Side-chain preferences of a minibinder against the phosphocarrier protein HPr

The surface that the binder covers on HPr, a phosphocarrier protein from Oscillospiraceae, consists of two helical stretches and their adjoining loops. One stretch mixes small and positively charged side chains, while the other exposes a hydrophobic patch. The binder is a helical protein of 93 residues. All structures and binding outcomes here are computed predictions, and none comes from an experiment.

Target sequence: MVSQKVTISNPTGLHARPASQFCKFLKKFKSKVFLITDTGKADCASIINLLSMAIKQGTTVELQVSGEDEKTALPEIVEFLKSLKE

Starting binder: DLDDIIEVLREIKEEGKNQSGVPESTVRIIARSIMDEFKEIVKKAGGNEENIDKIFDEAFEELVEIVKELLNGTGDIEKAKDFLTALLDAAIQ

In the starting model, the binder's first helix runs past target A16, R17, S20 and K24 and reaches S46, I47, I48 and L51. Its second helix meets target H15, A16, R17, L51 and S52, and its third touches I48. Each design adds mutations to the reference, meaning the best binder so far, and is compared with it. Mutations always refer to the binder.

Carrying E7Q and T26D, the binder is about unchanged in predicted binding. In the first helix, Q7 gives up the glutamate's salt bridge to target K24 and only grazes the lysine. In the second, D26 rests against target S52, which the threonine hardly reached, and binder Q19 settles on target I48. These changes may offset one another or may each matter little. Neither mutation is kept.

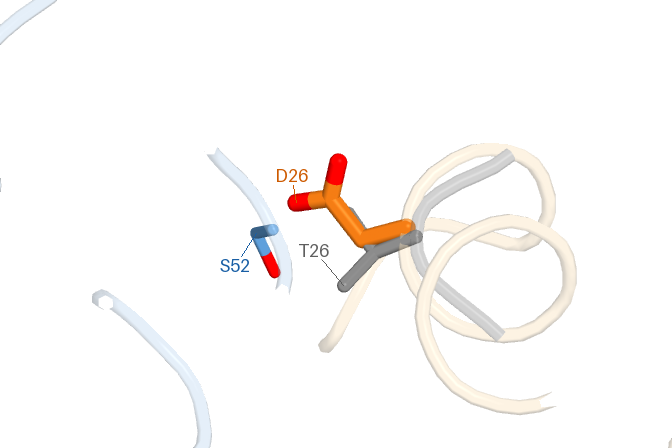
T26D beside target S52, with the old side chain in gray, the new one in orange and target residues in blue. Only one of the repeated predictions is pictured each time, with dashes for its possible hydrogen bonds; the discussion ignores those that don't recur across predictions.

Introduced into this binder, I29Y is a predicted setback. The isoleucine in the second helix lies against target S52, whereas the tyrosine variant cannot be placed on the target with confidence. The aromatic ring may be too bulky for this position, and I29 stays.

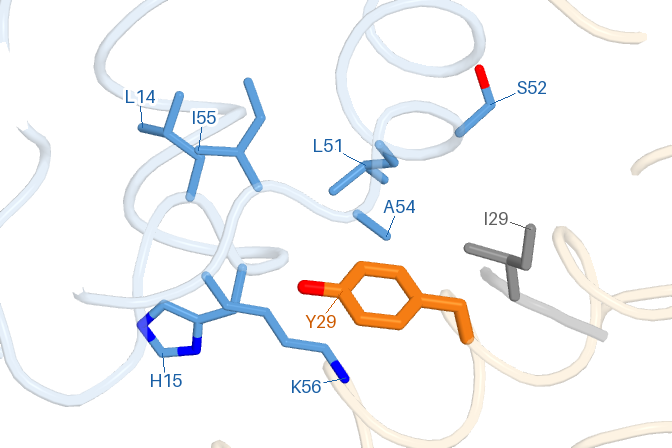
I29Y near target H15, L51, S52 and A54.

With E15M, binding is expected to fall far below that of the reference. E15, in the first helix, hydrogen-bonds to target S46 and to the backbone of I47 and I48. Methionine is similar in length but has no carboxylate to accept such bonds, which probably explains why no reliable complex emerges. The mutation is discarded.

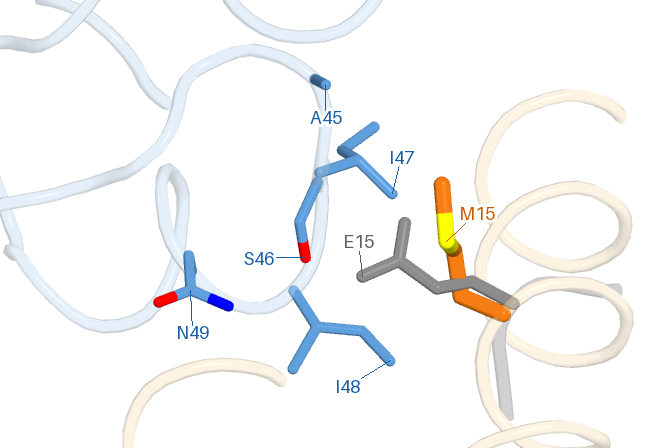
E15M beside target S46, I47 and I48.

The modelled interaction with the target benefits from Q19F and A90R. In the loop after the first helix, Q19 only brushes target S46 and I48, whereas F19 packs against I48, a natural partner for an aromatic ring. Position 90, in the fourth helix, has no lasting target contact as either residue. The phenylalanine is the likelier cause, although the mutations are not tested apart. Both enter the reference.

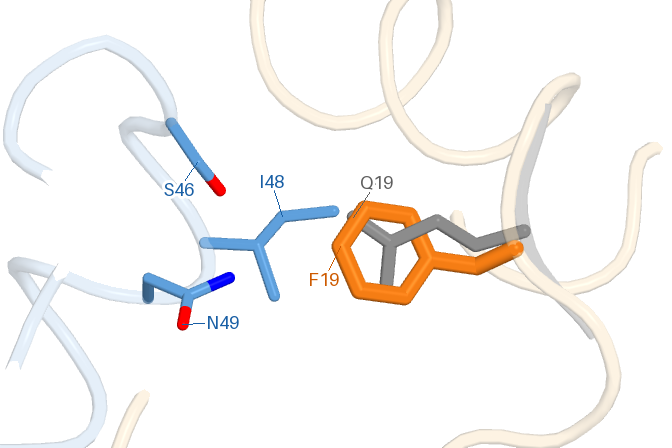
Q19F near target S46, I48 and N49.

The sequence containing D4Q and L71I is predicted to bind about as tightly as the reference. Early in the first helix, Q4 still lies against target R17, with a hydrogen bond replacing the aspartate's salt bridge. In the third helix, I71 largely loses the leucine's contact with target I48, while binder I12 gains one. Each loss seems to find compensation, and the reference stands.

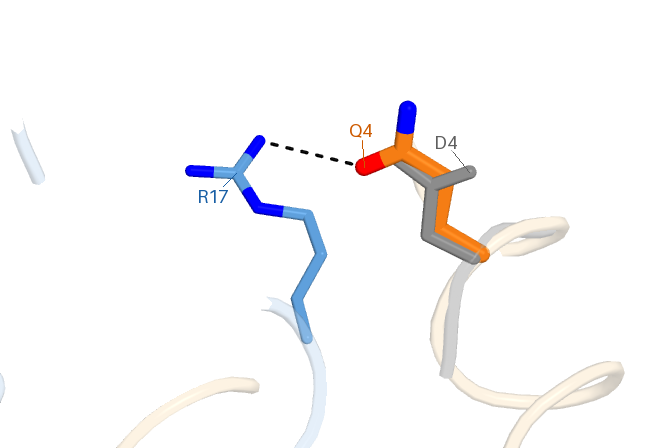
D4Q beside target R17.

S33Q has little effect on predicted binding. The serine in the second helix hydrogen-bonds to the backbone of target A16. The longer glutamine instead bonds to the backbone of target L51 and leans on H15 and L51. One backbone bond thus replaces another, apparently an even trade, and S33 is retained.

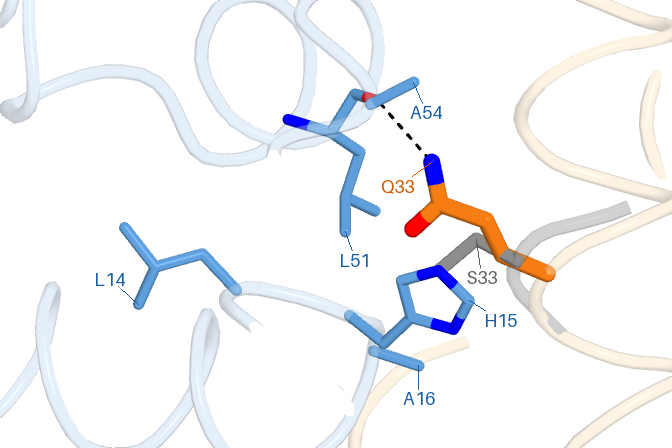
S33Q among target H15, A16 and L51.

Carrying V8D and D36H, the binder is severely impaired in predicted binding, and its position on the target becomes uncertain. V8, in the first helix, sits against target A16, while D36, in the second, scarcely touches target H15. Pressing a charge against an alanine methyl group is plausibly costly, but this design cannot separate the two mutations. Both are dropped.

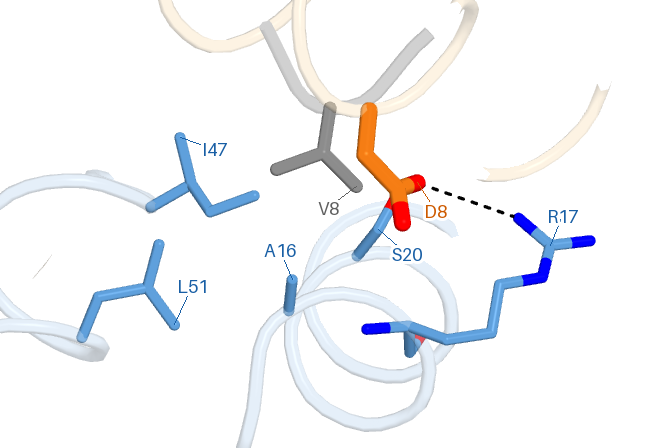
V8D near target A16, R17, S20 and L51.

Together, E15L and I29Y are a large setback for computed binding, and yield no trustworthy complex. Leucine cannot make the glutamate's hydrogen bonds to target S46 and the neighbouring backbone, and tyrosine again replaces the isoleucine at target S52. The loss is larger than with I29Y alone, suggesting that E15L adds harm of its own. Neither is adopted.

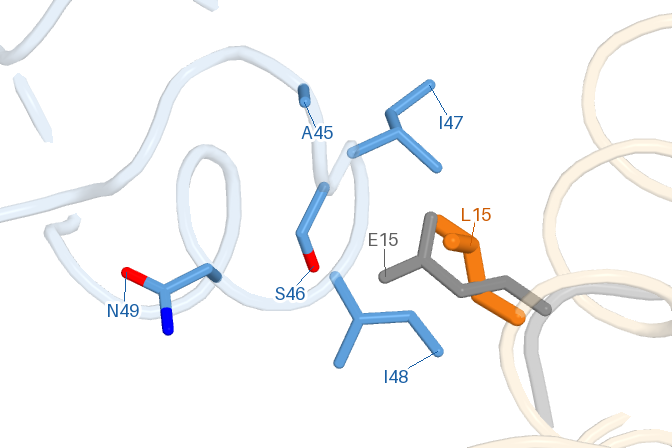
E15L beside target S46, I47 and I48.

With E7D, binding is expected to stay roughly level. In the present reference, E7 makes only a glancing contact with target K24, and the shorter aspartate has no persistent partner. Along with the earlier design containing E7Q, this suggests that the interface depends little on this charge pair. E7 remains.

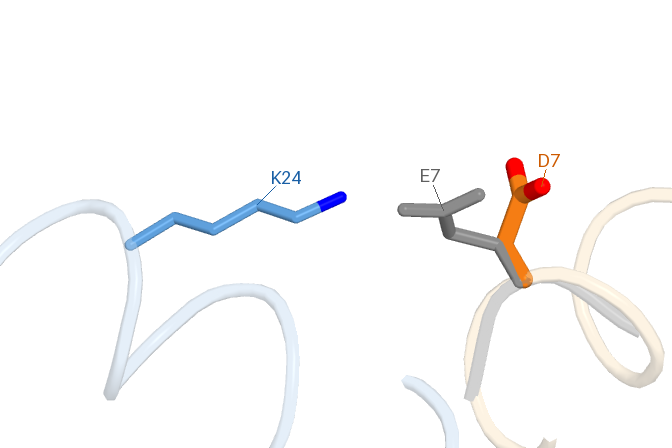
E7D near target K24.

The predicted interaction benefits when E11M and E37L are combined. In the first helix, E11 hydrogen-bonds to target S20, forms a salt bridge with K24 and touches I47. M11 exchanges the polar bonds for packing against S20, C23 and I47. In the second helix, L37 keeps the glutamate's packing on target A16 and R17 but removes a negative charge close to target E86.

Elsewhere, binder E7 comes to rest on target K24, binder I12 loses contact with target L51, and binder K44 approaches the like charge of target R17. Better nonpolar packing and relief from repulsion at E86 may outweigh the costs, though neither mutation can be credited alone. Both are carried forward.

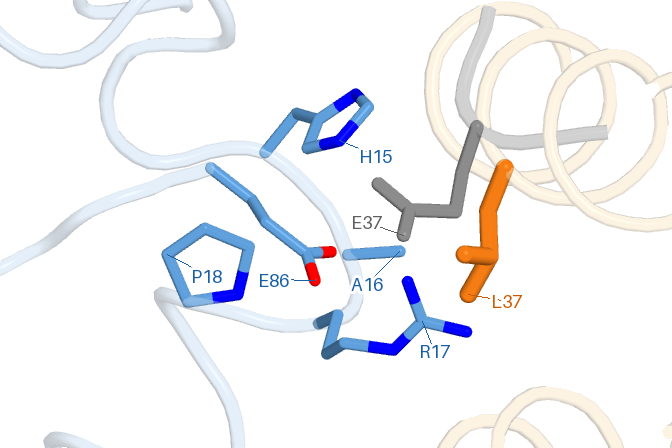
E37L near target H15, A16, R17 and E86.

The sequence containing V8K is predicted to bind far more loosely. A long, charged side chain replaces the compact valine against target A16, and no dependable binding arrangement is found. Since the design containing V8D also fares badly, this spot probably needs a small nonpolar residue and tolerates neither charge. V8 is kept.

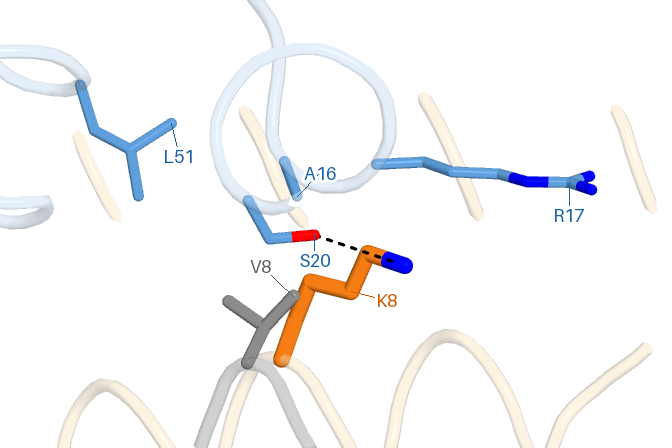
V8K near target A16, R17, S20 and L51.

E15H greatly weakens predicted binding. The histidine still lies against target I48, but the glutamate's hydrogen bonds to target S46 and the I47 backbone disappear. Touching the hydrophobic patch is apparently no substitute for those bonds, even with a polar side chain, and the reference is unchanged.

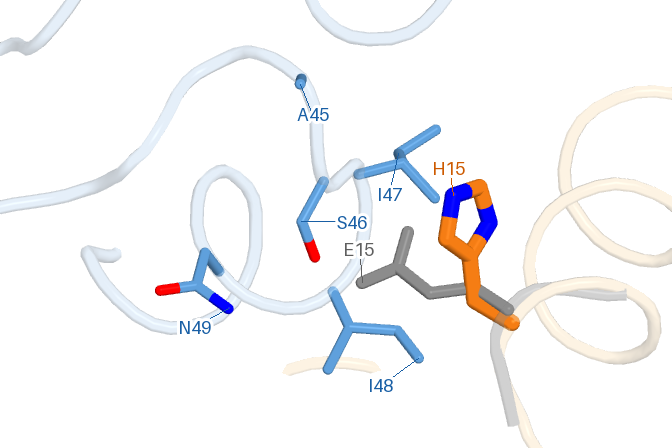
E15H beside target S46, I47 and I48.

Carrying E15L and L37S, the binder is strongly impaired in modelled binding and has no well-defined placement. Leucine again removes the carboxylate facing target S46, while serine shrinks the side chain that covers target A16 and R17. Given the earlier results at binder position 15, the first change could account for the loss, leaving the effect of L37S unresolved. Both are set aside.

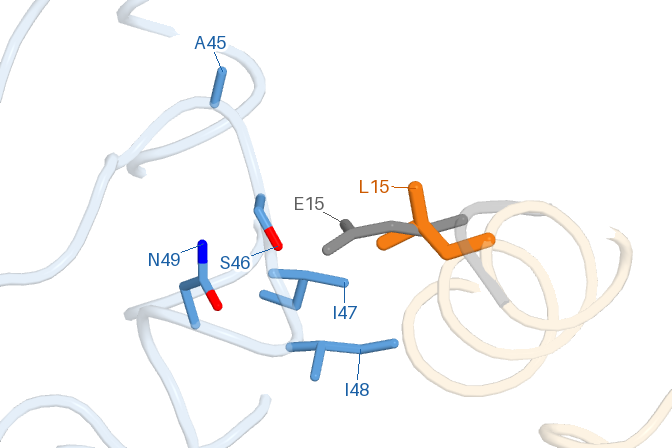
E15L near target S46, I47 and I48.

Introduced alone, E15D is an improvement for predicted binding. Aspartate preserves the hydrogen bonds to target S46 and the I47 backbone, adds one to the I48 backbone that the current reference lacks, and packs against all three residues. Binder M11 also reaches target K24. Backbone NH groups exposed at the start of a helix suit a carboxylate, and the shorter side chain appears to present it in a better position. D15 joins the reference.

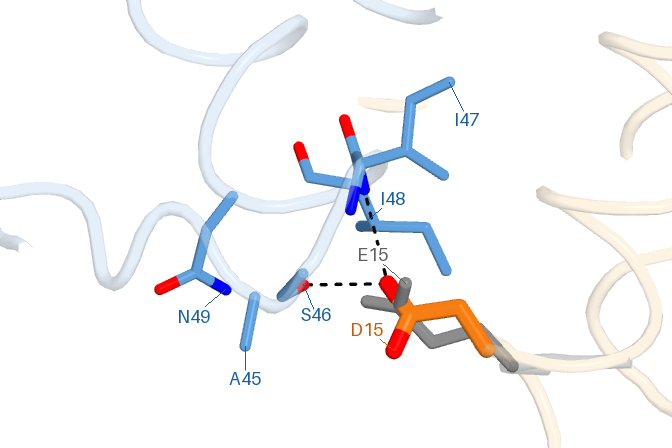
D15 of the E15D variant beside target S46, I47 and I48.

With L71T, binding is expected to increase. Threonine touches target I48 as leucine does, while binder I12 gains contact with I48 and binder T26 with target S52. A smaller residue may let the helices settle closer. However, the I12 contact also appears in the neutral design containing L71I, so the contacts do not fully explain the gain. T71 is adopted.

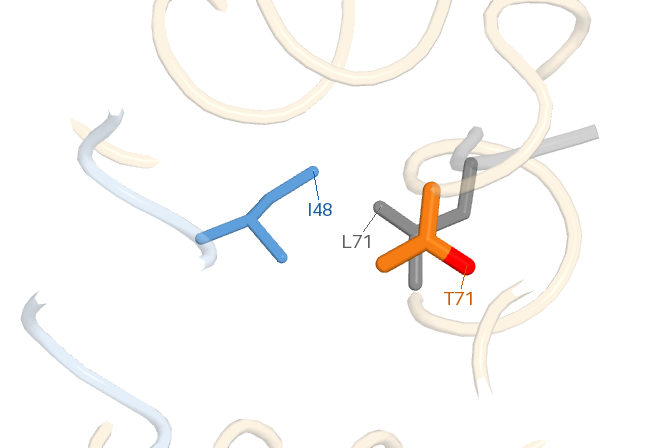
L71T beside target I48.

The computed interaction is essentially unaffected by N48D. This binder loop position makes no sustained contact with the target as either asparagine or aspartate, so the new charge has no evident partner. The mutation is not kept.

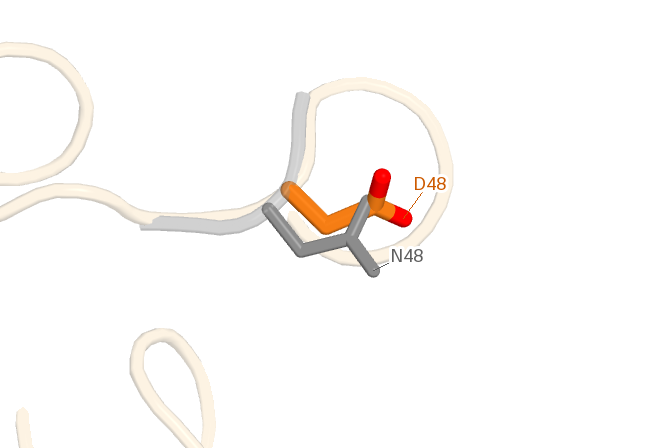
N48D, with no target residue close enough to be drawn.

The best design overall carries E11M, E15D, Q19F, E37L, L71T and A90R. It is predicted to bind far better than the starting binder, with a confidently modelled interface.

Final binder: DLDDIIEVLRMIKEDGKNFSGVPESTVRIIARSIMDLFKEIVKKAGGNEENIDKIFDEAFEELVEIVKELTNGTGDIEKAKDFLTALLDRAIQ

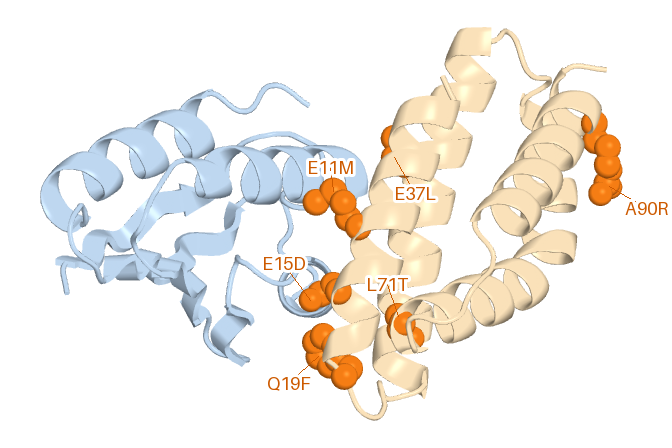
The final complex, with the target in pale blue, the binder in pale orange and side chains that differ from the start as orange spheres.

Above all, the predictions favor a carboxylate at binder position 15, preferably aspartate, bonded to target S46 and the backbone of I47 and I48. Around it they favor nonpolar cover for target I48 and L51, supplied by binder I12, F19 and I30, with a small threonine at position 71. A compact valine at position 8 suits target A16. Methionine at 11, against target S20 and I47, and leucine at 37, against target A16 and R17, are favored as a pair.

The predictions are more permissive at binder positions 4, 7, 26 and 33, where polar replacements leave binding about level, and at position 48, away from the interface. They argue against methionine, leucine or histidine at position 15, a charge at position 8 facing target A16, and a bulky tyrosine at position 29 beside target S52.